Engineer: A tryptophan sits on a strand of this target, a gene transfer agent protein from Alphaproteobacteria, with a leucine beside it and charged residues nearby. The binder is an 84-residue helical miniprotein.

Target sequence: MSASAALQKAVHDALVADAGVGALVGDRIYDGAPSTAVFPYLEFGPSDFVPDIAECVTTRIETLQIDCWARNQGRKRICAEIVDAVHAALHQRDLTLSAPYRVLWIEATGRTTPDPDGITWHGIVTVEAEVQTHGAGA

Starting binder: SLREEAIELAKQMIEVYESDPKYRDDPDGKKLIEKLKRGFEEKFLKEKNTQPITKTHHDLVKKLGMPKKMIEIYKQFLEVTALQ

Backbone model:
């Protein structure tokens, strides 16, 4: 499993376990949402990484985007509430990654924008994390 | 216990920085120490599910450097916390 895959899995598991996120989107957290997806839902977007040079520790900076898709259904700011819940579930949280990977720090930032259709809102949470591999350690 | 070992290693990391004028007497070094203390307090004393080290901490370490003694302690800290 790559560092990027391990981070996405840990993020997915953290979102599934979070009561605040679950109250808003249920288990609708997709890696490639189906065309029949029910609003609101979360979808993993692009991910990137760059190497980070640590003198005695091999790390890289991972960036992962989470898209929030919502429609106003009686709540004025449902998309913003979902973005806030996702942010709270991830920002500086101690995530468990598949061995041998570890997160040294993690940050989340979020924003929302209306879609051109006038009824859909797009939330964007950008996750940035420094991920360490310790080689084949125990 | 592993938790007690992690707390002791956290204290040792703080002591390395506080005993070194390069960090103790520098505004960025003081900020680094303050953020690290707060992170350890939240993780270990308040038992929050948070990383004790932040992006800001890593940015300050890159600016100031990490002493060889700190690298040794930090490796032990990561190993102990991974076993939990």
């Amino acid at each position: 499993m790559s560092a990027s895959a391990a981070l996405q899995k840990a993020v997915h598991d953290a979102l599934v376990a979070d009561a605040g996120v679950g109250a808003l989107v249920g288990d609708r957290i997709y890696d490639g949402a189906p065309s029949t997806a029910v609003f609101p839902y979360l979808e993993f977007g692009p991910s990137d990484f760059v190497p980070d040079i640590a003198e005695c520790v091999t790390t890289r900076i991972e960036t992962l985007q989470i898209d929030c898709w919502a429609r106003n259904q009686g709540r004025k700011r449902i998309c913003a509430e979902i973005v806030d819940a996702v942010h709270a579930a991830l920002h500086q949280r101690d995530l468990t990654l598949s061995a041998p990977y570890r997160v040294l720090w993690i940050e989340a930032t979020g924003r929302t924008t209306p879609d051109p259709d006038g009824i859909t809102w797009h939330g964007i949470v950008t996750v940035e994390a420094e991920v360490q591999t310790h080689g084949a350690g125990a | 216990s592993l938790r007690e070992e992690a707390i002791e290693l956290a204290k040792q990391m703080i002591e390395v920085y506080e005993s070194d004028p390069k960090y103790r007497d520098d505004p960025d070094g003081k900020k680094l120490i303050e953020k690290l203390k707060r992170g350890f307090e939240e993780k270990f004393l308040k038992e929050k599910n948070t990383q004790p080290i932040t992006k800001t901490h890593h940015d300050l370490v890159k600016k100031l450097g990490m002493p060889k003694k700190m690298i040794e302690i930090y490796k032990q800290f990561l190993e102990v916390t991974a076993l939990q």

How do they meet?

Analyst: Every structure and outcome here is computed, with nothing measured in a lab. The binder's helix 4 lies against that tryptophan, W105, while helix 5 covers the target's R102, L104 and C56. The end of helix 3 and the following loop reach the target's D94.

Engineer: The first round is K63E, on the binder's helix 4. What happens?

Analyst: It ranks about level with the start, which remains the incumbent. Neither side chain keeps a steady contact with the target, although the binder adopts a different pose.

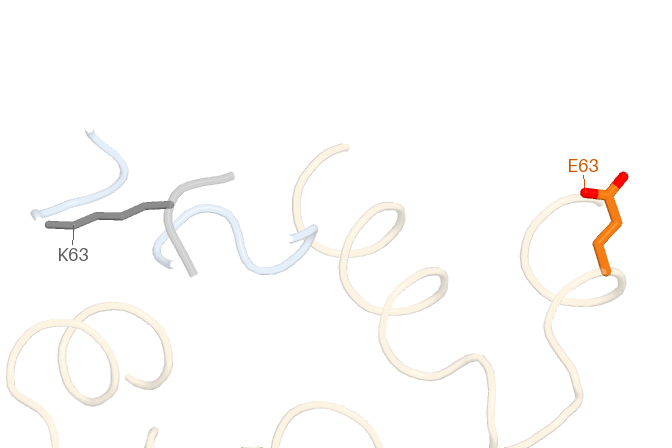
K63E, with the old binder laid onto the new pose and no target residue near enough to draw; close-ups show old side chains gray, new ones orange and target residues blue. Each close-up shows one of several predicted models, with close polar atoms joined by dashes; some don't hold up in repeat predictions, and the text doesn't count them.

Engineer: What about K55R, on the same helix?

Analyst: That ranks far lower. The lysine rests against the target's W105 and E107, and with arginine the binder has no reliable placement. The charge is unchanged, so the broader guanidinium group may be a poor fit.

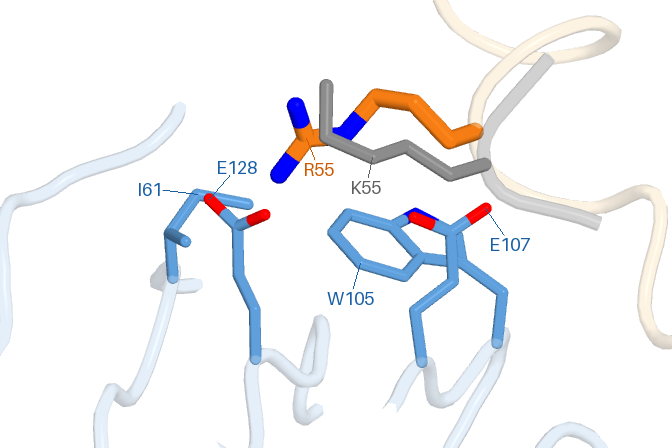
K55R laid onto the earlier pose, with the target's I61, W105, E107 and E128.

Engineer: And L78K, on helix 5?

Analyst: It is expected to reduce affinity greatly. The leucine nestles against the target's R102 and L104, and its backbone hydrogen-bonds to R102. Lysine leaves the pose uncertain, plausibly because it brings positive charge to a greasy contact beside an arginine.

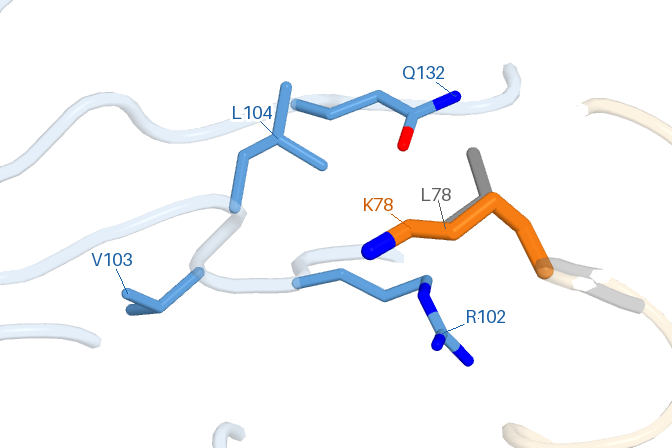
L78K laid onto the earlier pose, with the target's R102, V103, L104 and Q132.

Engineer: L78M keeps that position hydrophobic. How does it fare?

Analyst: Far lower too, with no dependable pose. Methionine is unbranched and more flexible, which suggests that the contact with the target's L104 depends on leucine's shape as well as its greasiness.

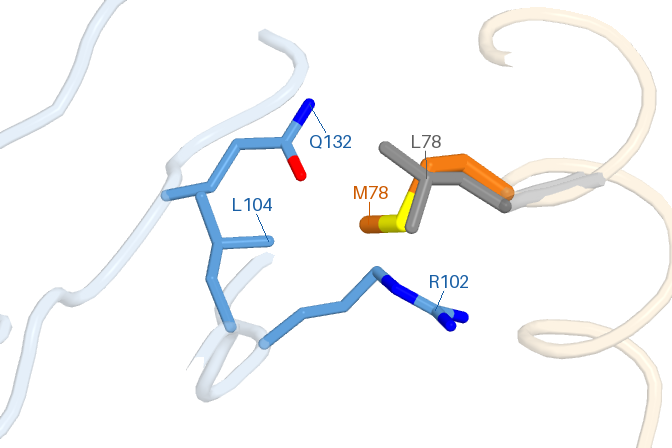
L78M laid onto the earlier pose, beside the target's R102, L104 and Q132.

Engineer: Back on helix 4, what does K55N do?

Analyst: A large drop in affinity is predicted, and the docking becomes uncertain. Asparagine probably lacks the reach to lie along the target's W105, and it offers no positive charge to E107.

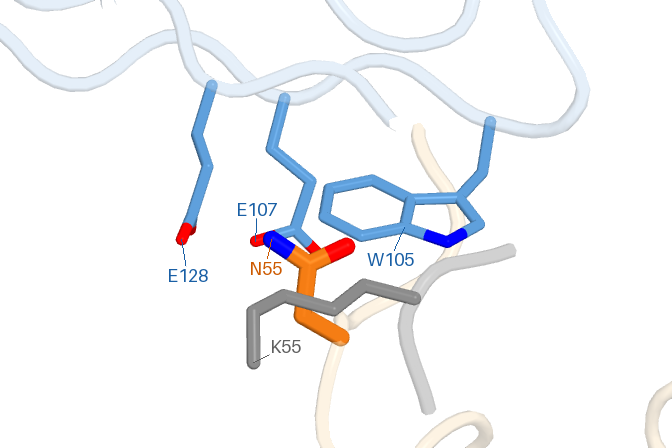
K55N laid onto the earlier pose, with the target's W105, E107 and E128.

Engineer: How about K62V, further along that helix?

Analyst: The design ranks much lower. The lysine forms a salt bridge with the target's D52, which valine cannot do, and no clear binding arrangement emerges.

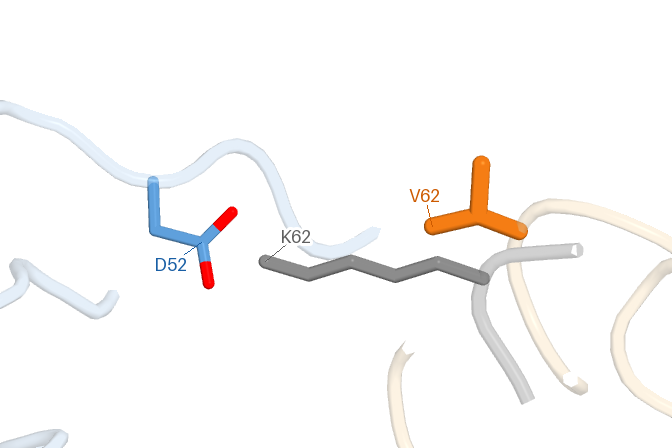
K62V laid onto the earlier pose, near the target's D52.

Engineer: And a larger side chain there, K62Y?

Analyst: Lower than the incumbent, though less severely than valine. Again the pose is unresolved. Both replacements remove the charge that pairs with the target's D52, a likely shared cause.

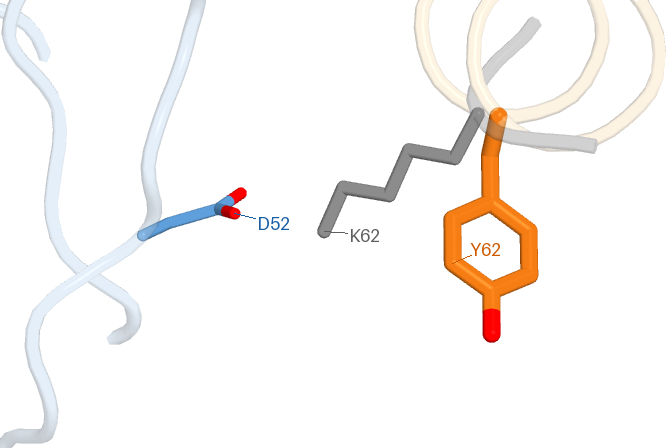
K62Y laid onto the earlier pose, near the target's D52.

Engineer: Where does K55S land?

Analyst: Far below the incumbent, without a trustworthy pose. Serine is too short to cover the target's W105 as lysine does. Since arginine and asparagine also fall, the site seems to favor a long, slender side chain with a positive tip.

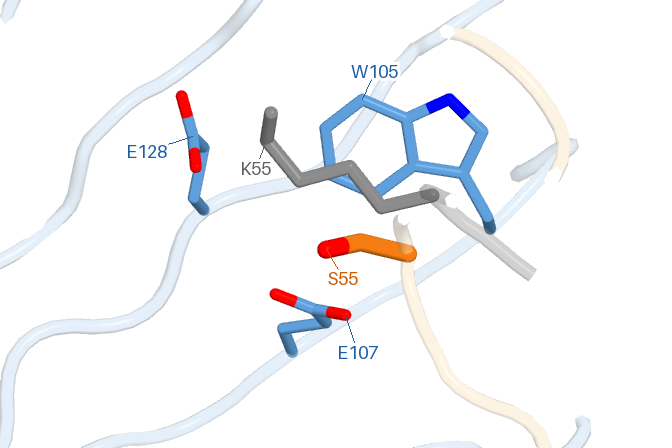
K55S laid onto the earlier pose, with the target's W105, E107 and E128.

Engineer: What is the effect of K43L, on helix 3?

Analyst: It is expected to reduce affinity sharply. Leucine cannot make the lysine's salt bridge to the target's D94, and the binder's placement becomes doubtful. A hydrophobic group probably suits this polar loop poorly.

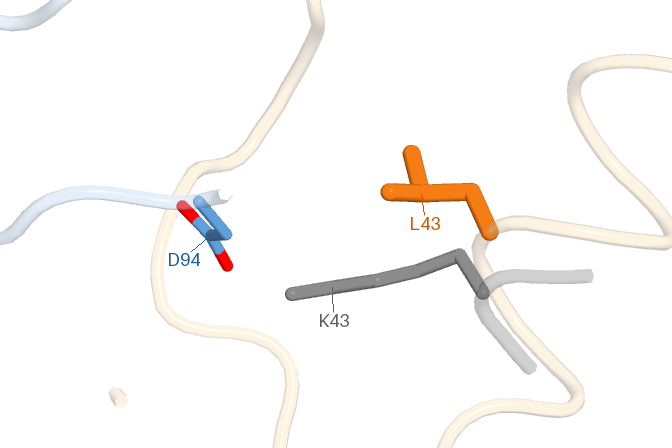
K43L laid onto the earlier pose, near the target's D94.

Engineer: Does an aromatic ring change things, with L78F?

Analyst: It ranks lower, though the fall is smaller than with lysine or methionine. No pose is convincing, so I can only infer that the ring fits the target's R102 and L104 less well than leucine does.

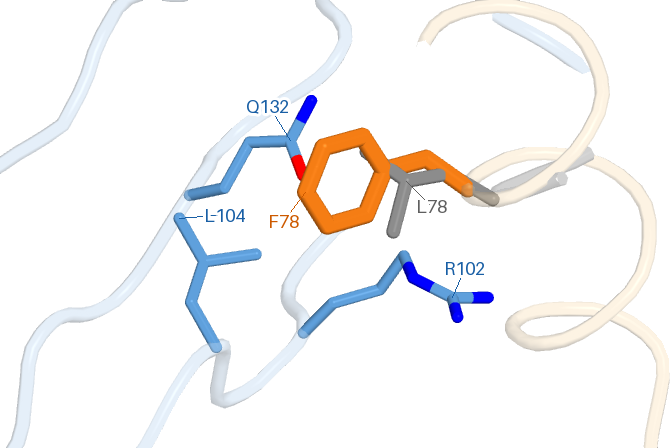
L78F laid onto the earlier pose, with the target's R102, L104 and Q132.

Engineer: What about E47T, in the loop before helix 4?

Analyst: It ranks far higher and becomes the incumbent. Neither glutamate nor threonine holds a steady target contact, but the neighbors rearrange. The binder's N49 now hydrogen-bonds to the backbone of the target's Q92, while the binder's Q51 leans on Q92 and bonds to the R93 backbone. Gone are the backbone pairings of N49 with D94 and Q51 with Q92, along with K43's salt bridge to D94. The effect looks indirect, perhaps a resettling of the loop, and it shows that this salt bridge is dispensable in the new arrangement.

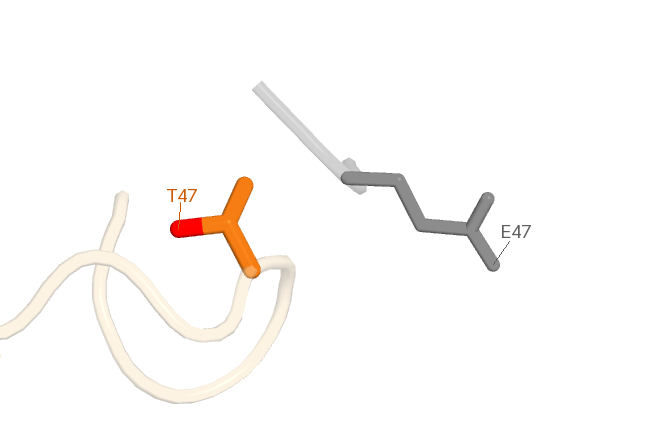
E47T, with no target residue close enough to draw.

Engineer: With T47 carried forward, how does Q51L do on helix 4?

Analyst: Predicted affinity falls. The glutamine touches the target's Q92 and W105 and hydrogen-bonds to the backbone of R93 and I106. Leucine still contacts Q92, R93, D94 and W105, but makes neither hydrogen bond, and the binder's N49 loses its bond to Q92. Packing alone apparently cannot replace the amide.

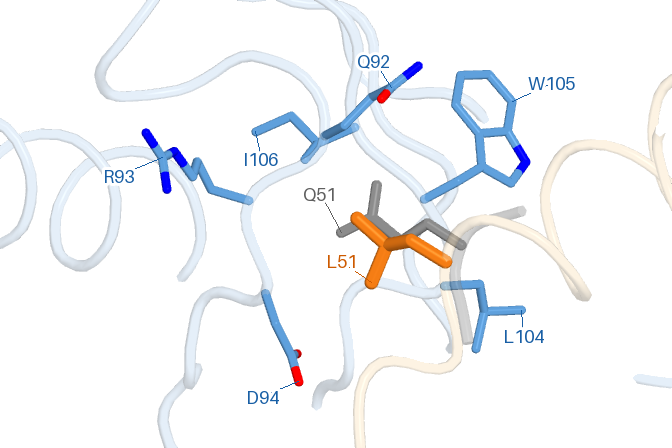
Q51L among the target's Q92, R93, D94, L104, W105 and I106.

Engineer: And T50E, next door?

Analyst: The ranking is essentially unchanged, so the threonine stays. It only grazes the target's R102 and L104, whereas glutamate forms a salt bridge with R102, and the binder's I71 gains contact with the target's C56. The added contacts bring no clear benefit, possibly because the ion pair barely repays the cost of shedding water.

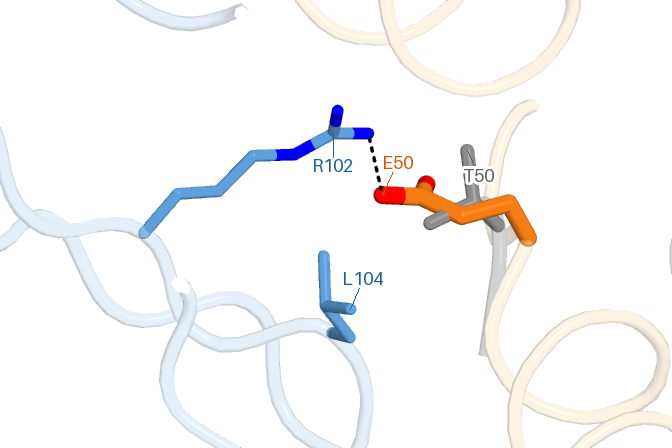
T50E beside the target's R102 and L104.

Engineer: What comes of H58I, also on helix 4?

Analyst: A much lower rank. The histidine sits against the target's I61 and W105, but isoleucine keeps no lasting contact. The pose shifts, and the binder's N49 loses its bond to the target's Q92. A flat, polar ring seems to fit here better than a branched aliphatic group.

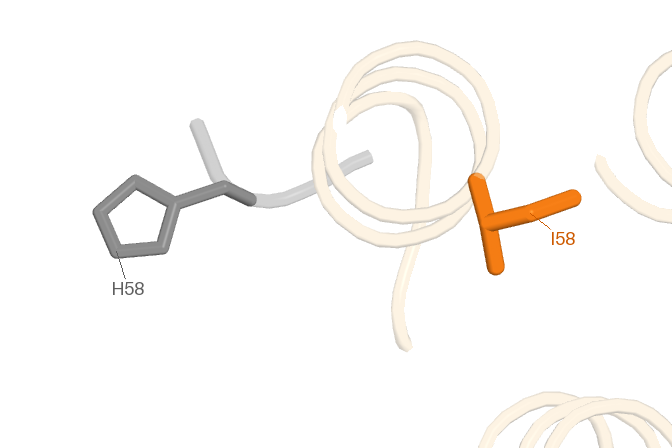
H58I, with the old binder laid onto the new pose and no target residue near enough to draw.

Engineer: How does L78F fare now that T47 is present?

Analyst: It again ranks lower, this time with a pose to inspect. Phenylalanine keeps leucine's contacts with the target's V57 and L104 and the backbone bond to R102, and it also reaches Q132. Those contacts do not explain the decline, although the extra bulk may fit awkwardly.

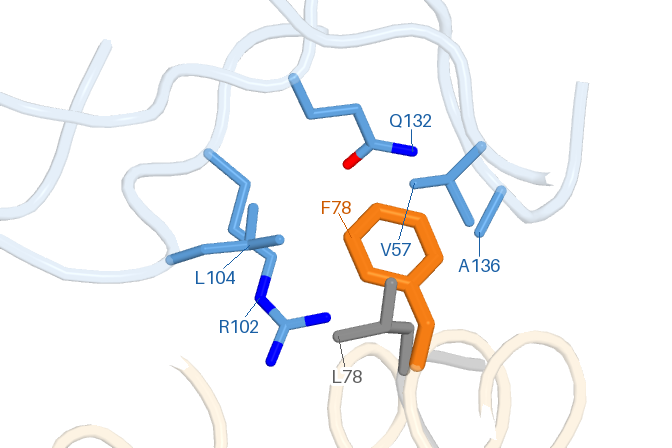
L78F with the target's V57, R102, L104, Q132 and A136.

Engineer: What about Q51R?

Analyst: It is expected to reduce affinity substantially. Arginine gains a salt bridge to the target's D94 and a hydrogen bond to the Q92 backbone, and still touches W105. Like leucine, however, it gives up glutamine's bonds to the R93 and I106 backbone, and the binder's N49 lets go of Q92. That shared loss suggests the original network matters more than a new charge pair.

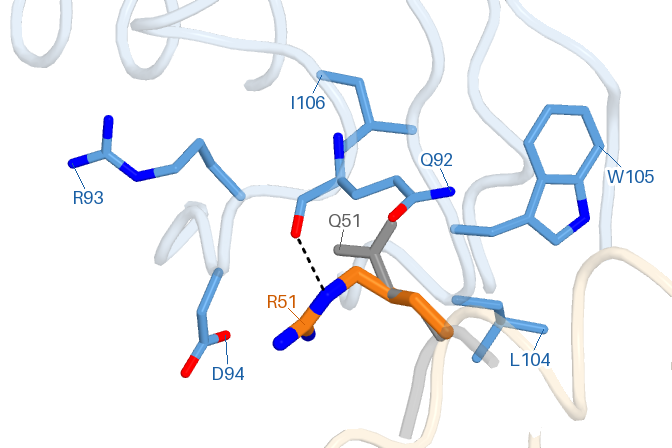
Q51R among the target's Q92, R93, D94, L104, W105 and I106.

Engineer: And an acidic residue on helix 5, L78D?

Analyst: That ranks far lower, with no settled pose. Although the target's R102 is nearby, aspartate would put a charge against V57 and L104, probably a costly exchange for leucine's hydrophobic contact.

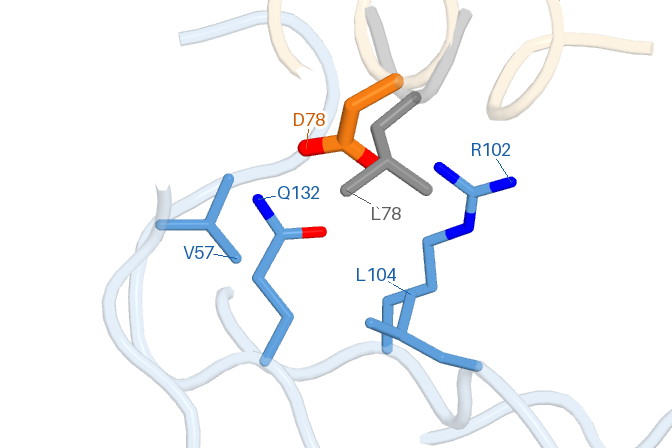
L78D laid onto the earlier pose, with the target's V57, R102, L104 and Q132.

Engineer: What does P52G do, early in helix 4?

Analyst: It is expected to enhance affinity and takes over as the incumbent. Neither residue steadily touches the target, but the binder's K43 gains a hydrogen bond to the target's Q92, and the binder's I71 meets the target's C56. Removing proline's rigid ring may let the helix settle. T50E also gains that I71 contact without ranking higher, so it is unlikely to be the whole explanation.

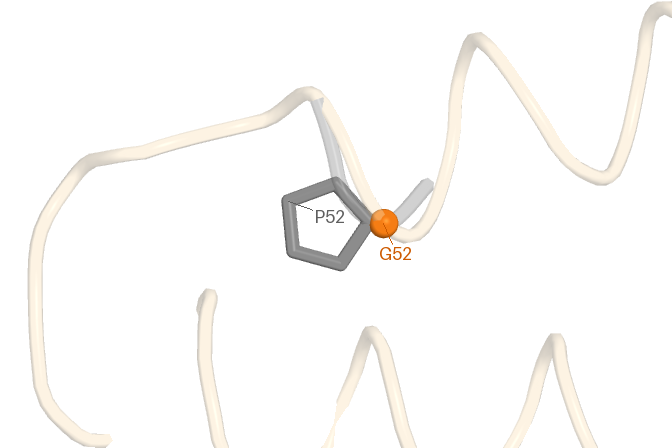
P52G, with no target residue close enough to draw.

Engineer: Which design comes out best overall?

Analyst: E47T+P52G, which ranks far higher than the start and has a confidently predicted interface.

Final binder: SLREEAIELAKQMIEVYESDPKYRDDPDGKKLIEKLKRGFEEKFLKTKNTQGITKTHHDLVKKLGMPKKMIEIYKQFLEVTALQ

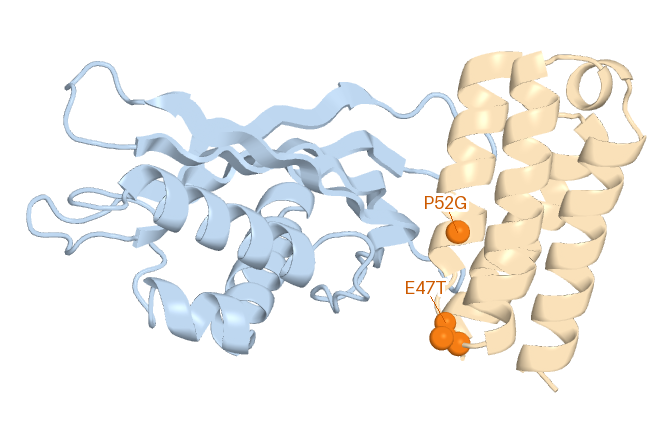
The final complex, with the target pale blue, the binder pale orange and the substituted positions, E47T+P52G, as orange spheres.

Engineer: So what does this target want from a binder?

Analyst: The predictions favor a slender lysine at binder position 55, lying along the target's W105 and pairing with E107. They favor histidine at 58, against the target's I61 and W105 and bonded to D52, and leucine at 78, against V57 and L104. Glutamine at 51 supplies an amide for the target's R93 and I106 backbone, while the binder's K43 and N49 bond to Q92. Lysine is also preferred at 62, though its salt bridge is seen in the starting design and not the final one.

Around that core, the binder's T54 meets the target's L104, T81 and A82 meet R102, and V61 meets I53. The binder's M66, I71 and Y74 gather at the target's C56. None of these supporting positions is tested by a substitution.

The predictions argue against charge or extra bulk at 78, even seemingly conservative swaps at 55 and 78, and trading backbone hydrogen bonds for a salt bridge or more packing. They favor threonine at 47 and glycine at 52, which make no steady contact themselves but appear to help their neighbors fit.